# Side-chain replacements in a minibinder against a DUF2634 protein

The target is a DUF2634 domain-containing protein from Bacteroidales, possibly represented here by a single domain. Its site combines a helical face with a neighbouring loop and strands, where hydrophobic side chains lie among charged ones. All structures and outcomes described here are computed predictions, not measurements.

Target sequence: MEKENFIRALEQICSEVDIEITTLDKLDNEIVQGNIQFRNENILVKFDTEEETPLMADFNILVQQLKKIRSYYKENNYEILAHDISRQVVSDIYQQSDMTEQELKMECDTFQKNMTLKSIEIFPNGFMLIYDIKFNKKLLYVQLNTTYSIEEITIN

Starting binder, 67 residues: SEREYLKSLSDEELEEYLKNLIKEEGAKFESEEEMEDFIKETIYFFREEGILMVMLAIYLIKNALKN

Initially, binder helix 3 lies against target F135 and N136, while helix 4 covers target I93, Y94, F111, F135 and I155. Each variant is compared with the parent, meaning the best design so far.

## E49->K and L56->V

The E49->K, L56->V variant is predicted to lose affinity. Binder position 49 trades a salt bridge with target K113 for hydrogen bonds to N114 and the K134 backbone. The shorter V56 still touches target F135 but no longer reaches I93. Either loss could be responsible.

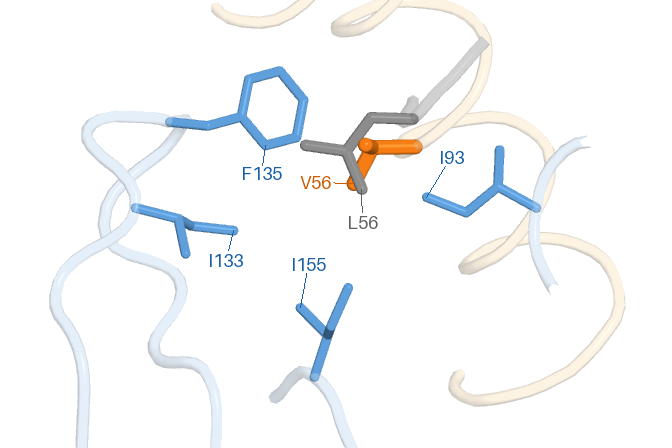
L56->V beside target I93, I133, F135 and I155, with the old side chain gray, the new one orange and target residues blue. Only one of the repeated predictions is pictured each time, with dashes for its possible hydrogen bonds; some don't hold up in repeat predictions, and the text doesn't count them.

## E49->P

Versus the parent, E49->P is expected to bind far worse. No reliable pose emerges. Proline cannot form the salt bridge with target K113 and, lacking a backbone amide hydrogen, may also distort helix 3.

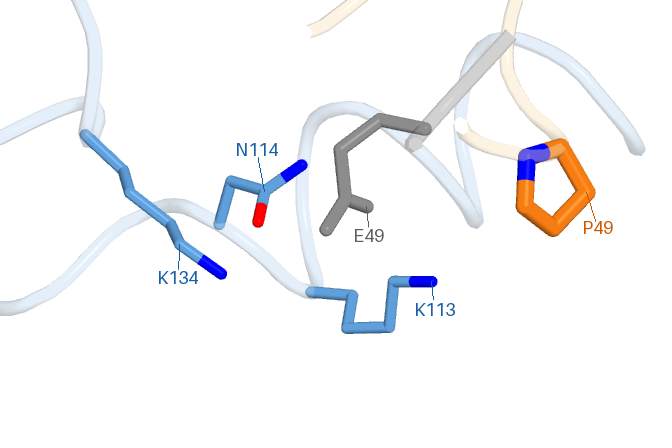
E49->P overlaid on the parent's pose, near target K113, N114 and K134.

## M55->F and Y59->L

The M55->F, Y59->L variant looks like a step backward in the model. In the parent, M55 rests on target Y94, and Y59 on D92 and I93. The variant's placement is uncertain, so neither the added bulk at 55 nor the lost ring at 59 can be singled out.

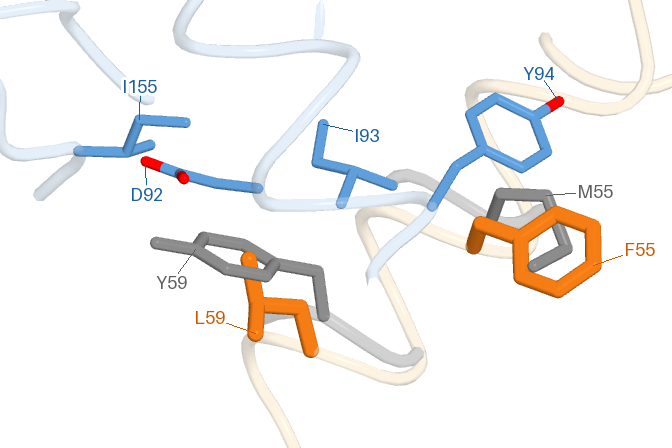
M55->F and Y59->L with target D92, I93, Y94 and I155.

## M53->A and L56->F

With M53->A and L56->F, predicted binding improves. Binder L56 touched target I93 and F135; F56 adds F111, I133, N136 and I155. A53 settles against target F135, whereas methionine only grazed N114. The ring plausibly fills a hydrophobic hollow, although the two effects are not separated. This variant becomes the parent.

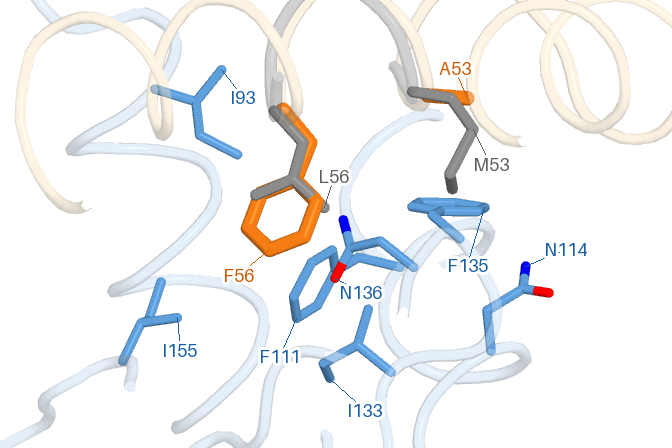
L56->F and M53->A among target I93, F111, N114, I133, F135, N136 and I155.

## A53->G and F56->I

Predicted affinity for the A53->G, F56->I variant goes down. I56 retains only target F111 and F135, and G53 all but loses F135. Both replacements remove nonpolar surface, and glycine may also loosen helix 4.

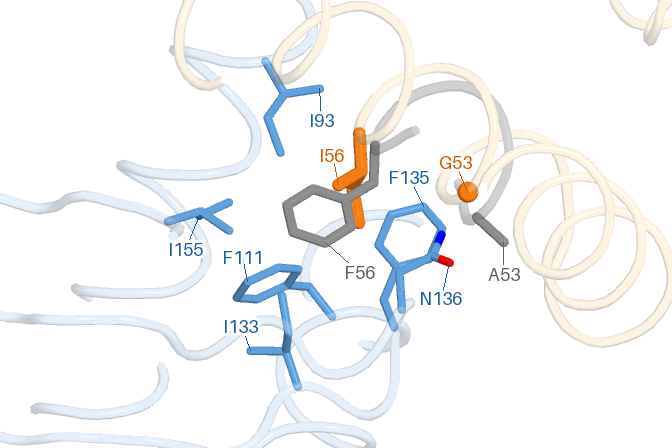
F56->I and A53->G with target I93, F111, I133, F135, N136 and I155.

## R3->F and Y59->D

With R3->F and Y59->D introduced, computed affinity falls sharply. The model cannot place this binder with confidence. In the parent, R3 lies on target Y94 and M99 and pairs with E103, a salt bridge phenylalanine cannot make. Y59 covers target D92, I93 and I155, so aspartate there could both shed packing and repel D92.

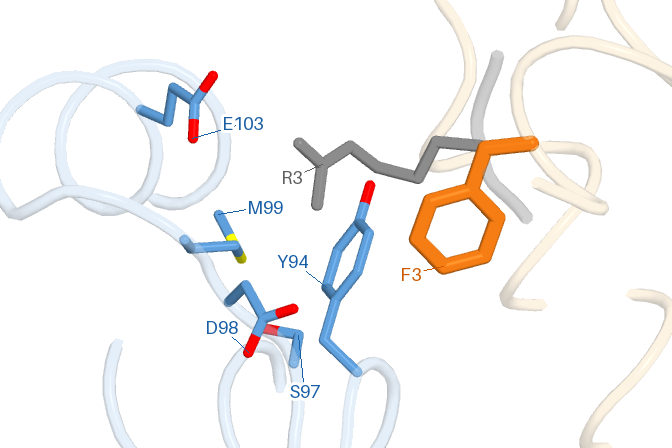
R3->F near target Y94, S97, D98, M99 and E103.

## L52->I

The L52->I variant is predicted to gain affinity. Both isomers pack against target Y94, T110 and F135, and isoleucine shifts contact from E107 toward I93. Its branching may suit this nonpolar patch better, though the contacts alone do not clearly explain the gain. I52 is carried forward.

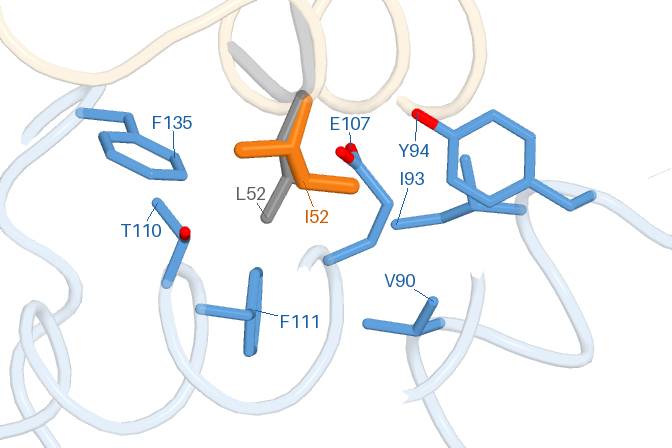
L52->I among target V90, I93, Y94, E107, T110, F111 and F135.

## D37->E and A64->V

Versus the parent, the D37->E, A64->V variant is expected to bind better. Binder D37 had no stable partner, whereas the longer E37 forms a salt bridge with target K137. V64 packs against target I155, which alanine merely brushed. Extra reach could help at either position, and both replacements are kept.

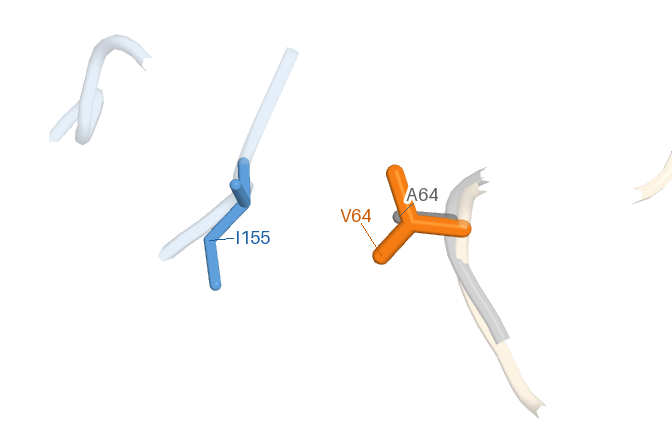
A64->V beside target I155.

## V64->Y and L65->Y

In the model, V64->Y with L65->Y looks about even. Y64 keeps target I155 and adds packing and a backbone hydrogen bond with K138. Y65 leans on K138, which leucine hardly met, and hydrogen-bonds to N136. Binder E41 loses its salt bridge with target K137 and L60 leaves K138, perhaps offsetting these additions. The parent is retained.

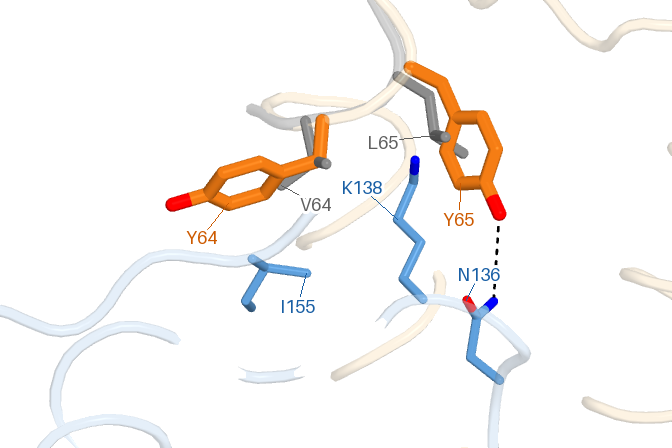
V64->Y and L65->Y with target N136, K138 and I155.

## E2->L and M55->Q

For the E2->L, M55->Q variant, predicted binding deteriorates. Binder position 2 has no lasting target contact in either form. Q55 still meets target Y94, but a polar amide may suit that ring less well than methionine does. The bridge from binder E37 to target K137 also disappears, leaving the cause uncertain.

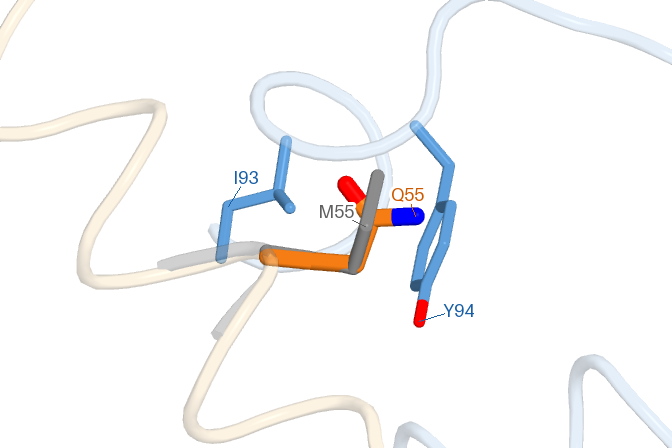
M55->Q beside target I93 and Y94.

## Y59->I and L60->H

Predicted affinity for the Y59->I, L60->H variant drops steeply. No dependable binding mode is found. The parent's Y59 and L60 flank target I155, also touching D92 and I93, and K138, respectively. A smaller residue at 59 and a more polar one at 60 could each undermine this packing.

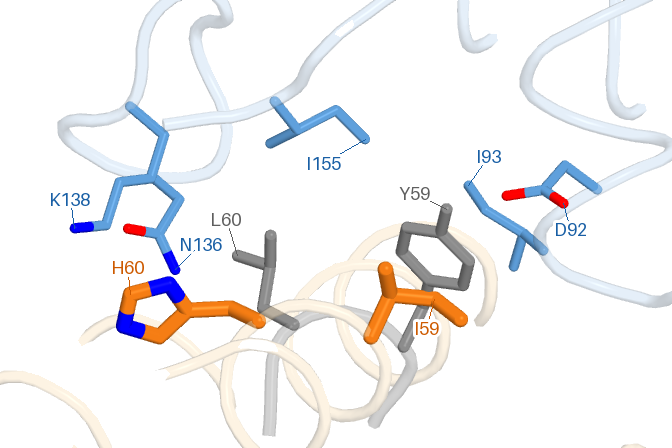
Y59->I and L60->H with target D92, I93, N136, K138 and I155.

## I51->V

With I51->V introduced, computed affinity holds roughly steady. Either side chain only skims target Y94 and E107, so removing a methyl group probably matters little. The parent keeps I51.

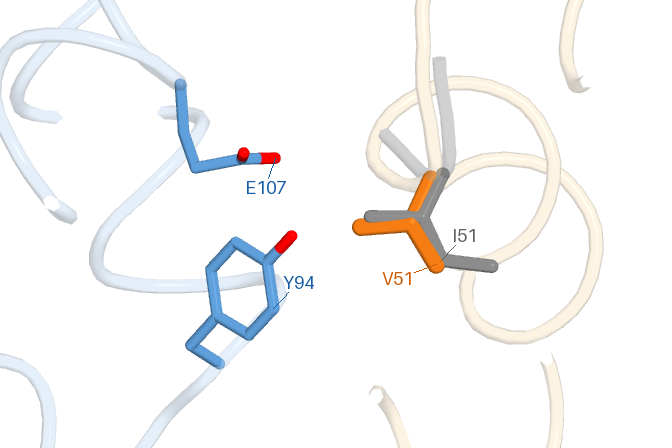
I51->V near target Y94 and E107.

## F56->Y and L60->D

The F56->Y, L60->D variant is predicted to lose affinity. Y56 keeps most of the ring's contacts, exchanging target I133 for V89. D60 gains a salt bridge with target K138 and a hydrogen bond to N136 but gives up I155. The new polar bonds may not repay lost nonpolar packing or the burial of a hydroxyl.

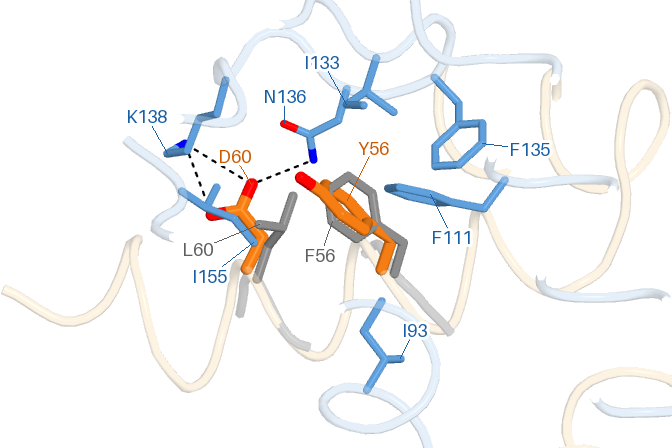
F56->Y and L60->D with target I93, F111, I133, F135, N136, K138 and I155.

## F56->W

Versus the parent, F56->W is expected to bind about equally well. Tryptophan preserves the hydrophobic contacts, reaches target V89 and K138, and hydrogen-bonds to the F135 backbone. Binder E37 and E41 both lose their bridges to target K137. The hollow seems to accept a larger ring without net benefit, and F56 stays.

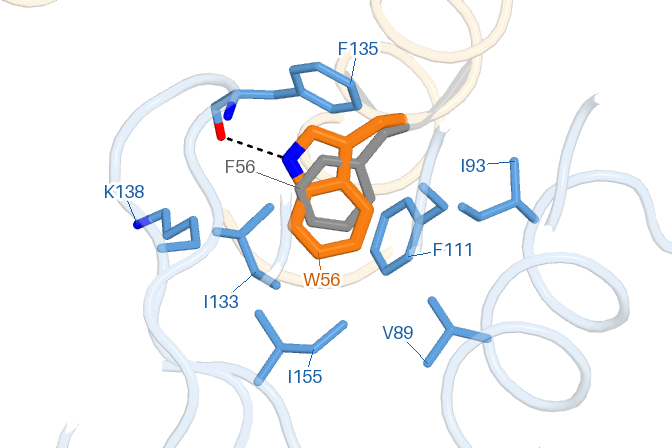
F56->W among target V89, I93, F111, I133, F135, K138 and I155.

## E37->S and L60->H

The E37->S, L60->H variant looks like a large step backward in the model. S37 loses the bridge to target K137, and H60 keeps K138 but not I155. Along helix 4, binder I52, Y59 and V64 lose target I93, D92 and I155, respectively. Since F56->W shed the same bridge without net cost, histidine is the likelier cause.

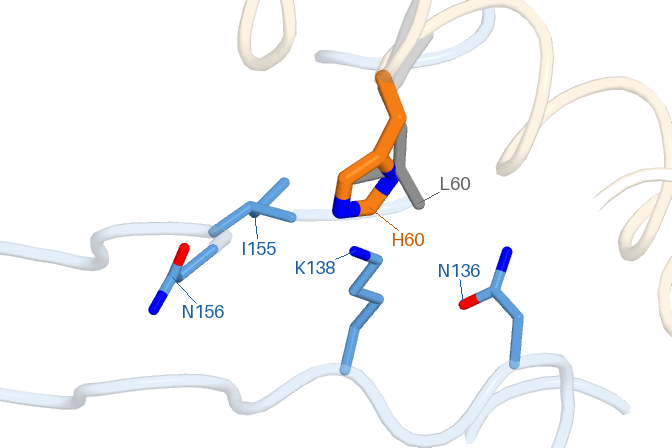
L60->H near target N136, K138, I155 and N156.

## R3->K and E41->Q

With R3->K and E41->Q, predicted binding persists largely unchanged. K3 keeps target Y94 but loses M99 and the E103 salt bridge. Q41 leaves target K137 and only grazes F135, and binder E37 also releases K137. These ion pairs therefore seem to contribute little. The parent is retained.

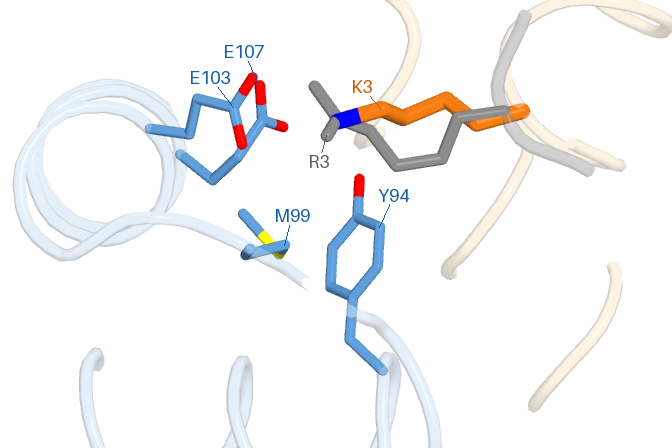
R3->K with target Y94, M99, E103 and E107.

## The resulting design and what the target favors

The best design carries D37->E, L52->I, M53->A, L56->F and A64->V. It is predicted to bind far better than the starting binder, with a confidently modelled interface.

Final sequence: SEREYLKSLSDEELEEYLKNLIKEEGAKFESEEEMEEFIKETIYFFREEGIIAVMFAIYLIKNVLKN

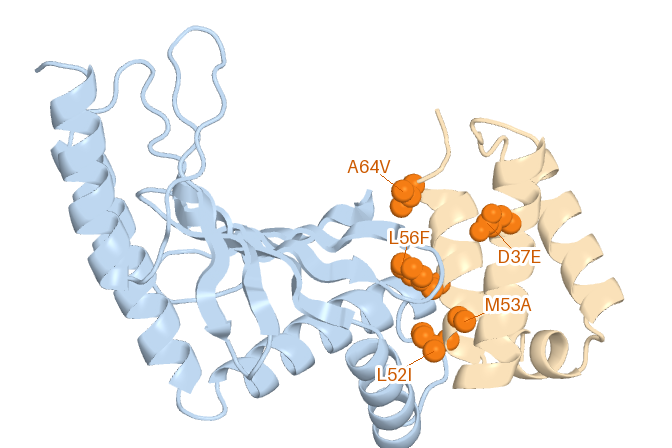
The final complex, with the target pale blue, the binder pale orange and side chains that differ from the start as orange spheres.

The predictions favor a hydrophobic helix 4 laid across target I93, Y94, F111, F135 and I155. At its centre, binder position 56 suits phenylalanine or tryptophan. Around it, they favor isoleucine at 52, alanine at 53, methionine at 55, tyrosine at 59, leucine at 60 and valine at 64, although only the preference at 52 is isolated by a single replacement. On helix 3, F45 and E49 remain against the target's F135 loop.

Binder positions 51, 64 and 65 appear tolerant, and the salt bridges from 3, 37 and 41 look secondary. The predictions argue against proline at 49 and, from paired replacements, against small aliphatic residues at 56, removal of the ring at 59, and polar side chains at 55 or 60, even when these add a salt bridge.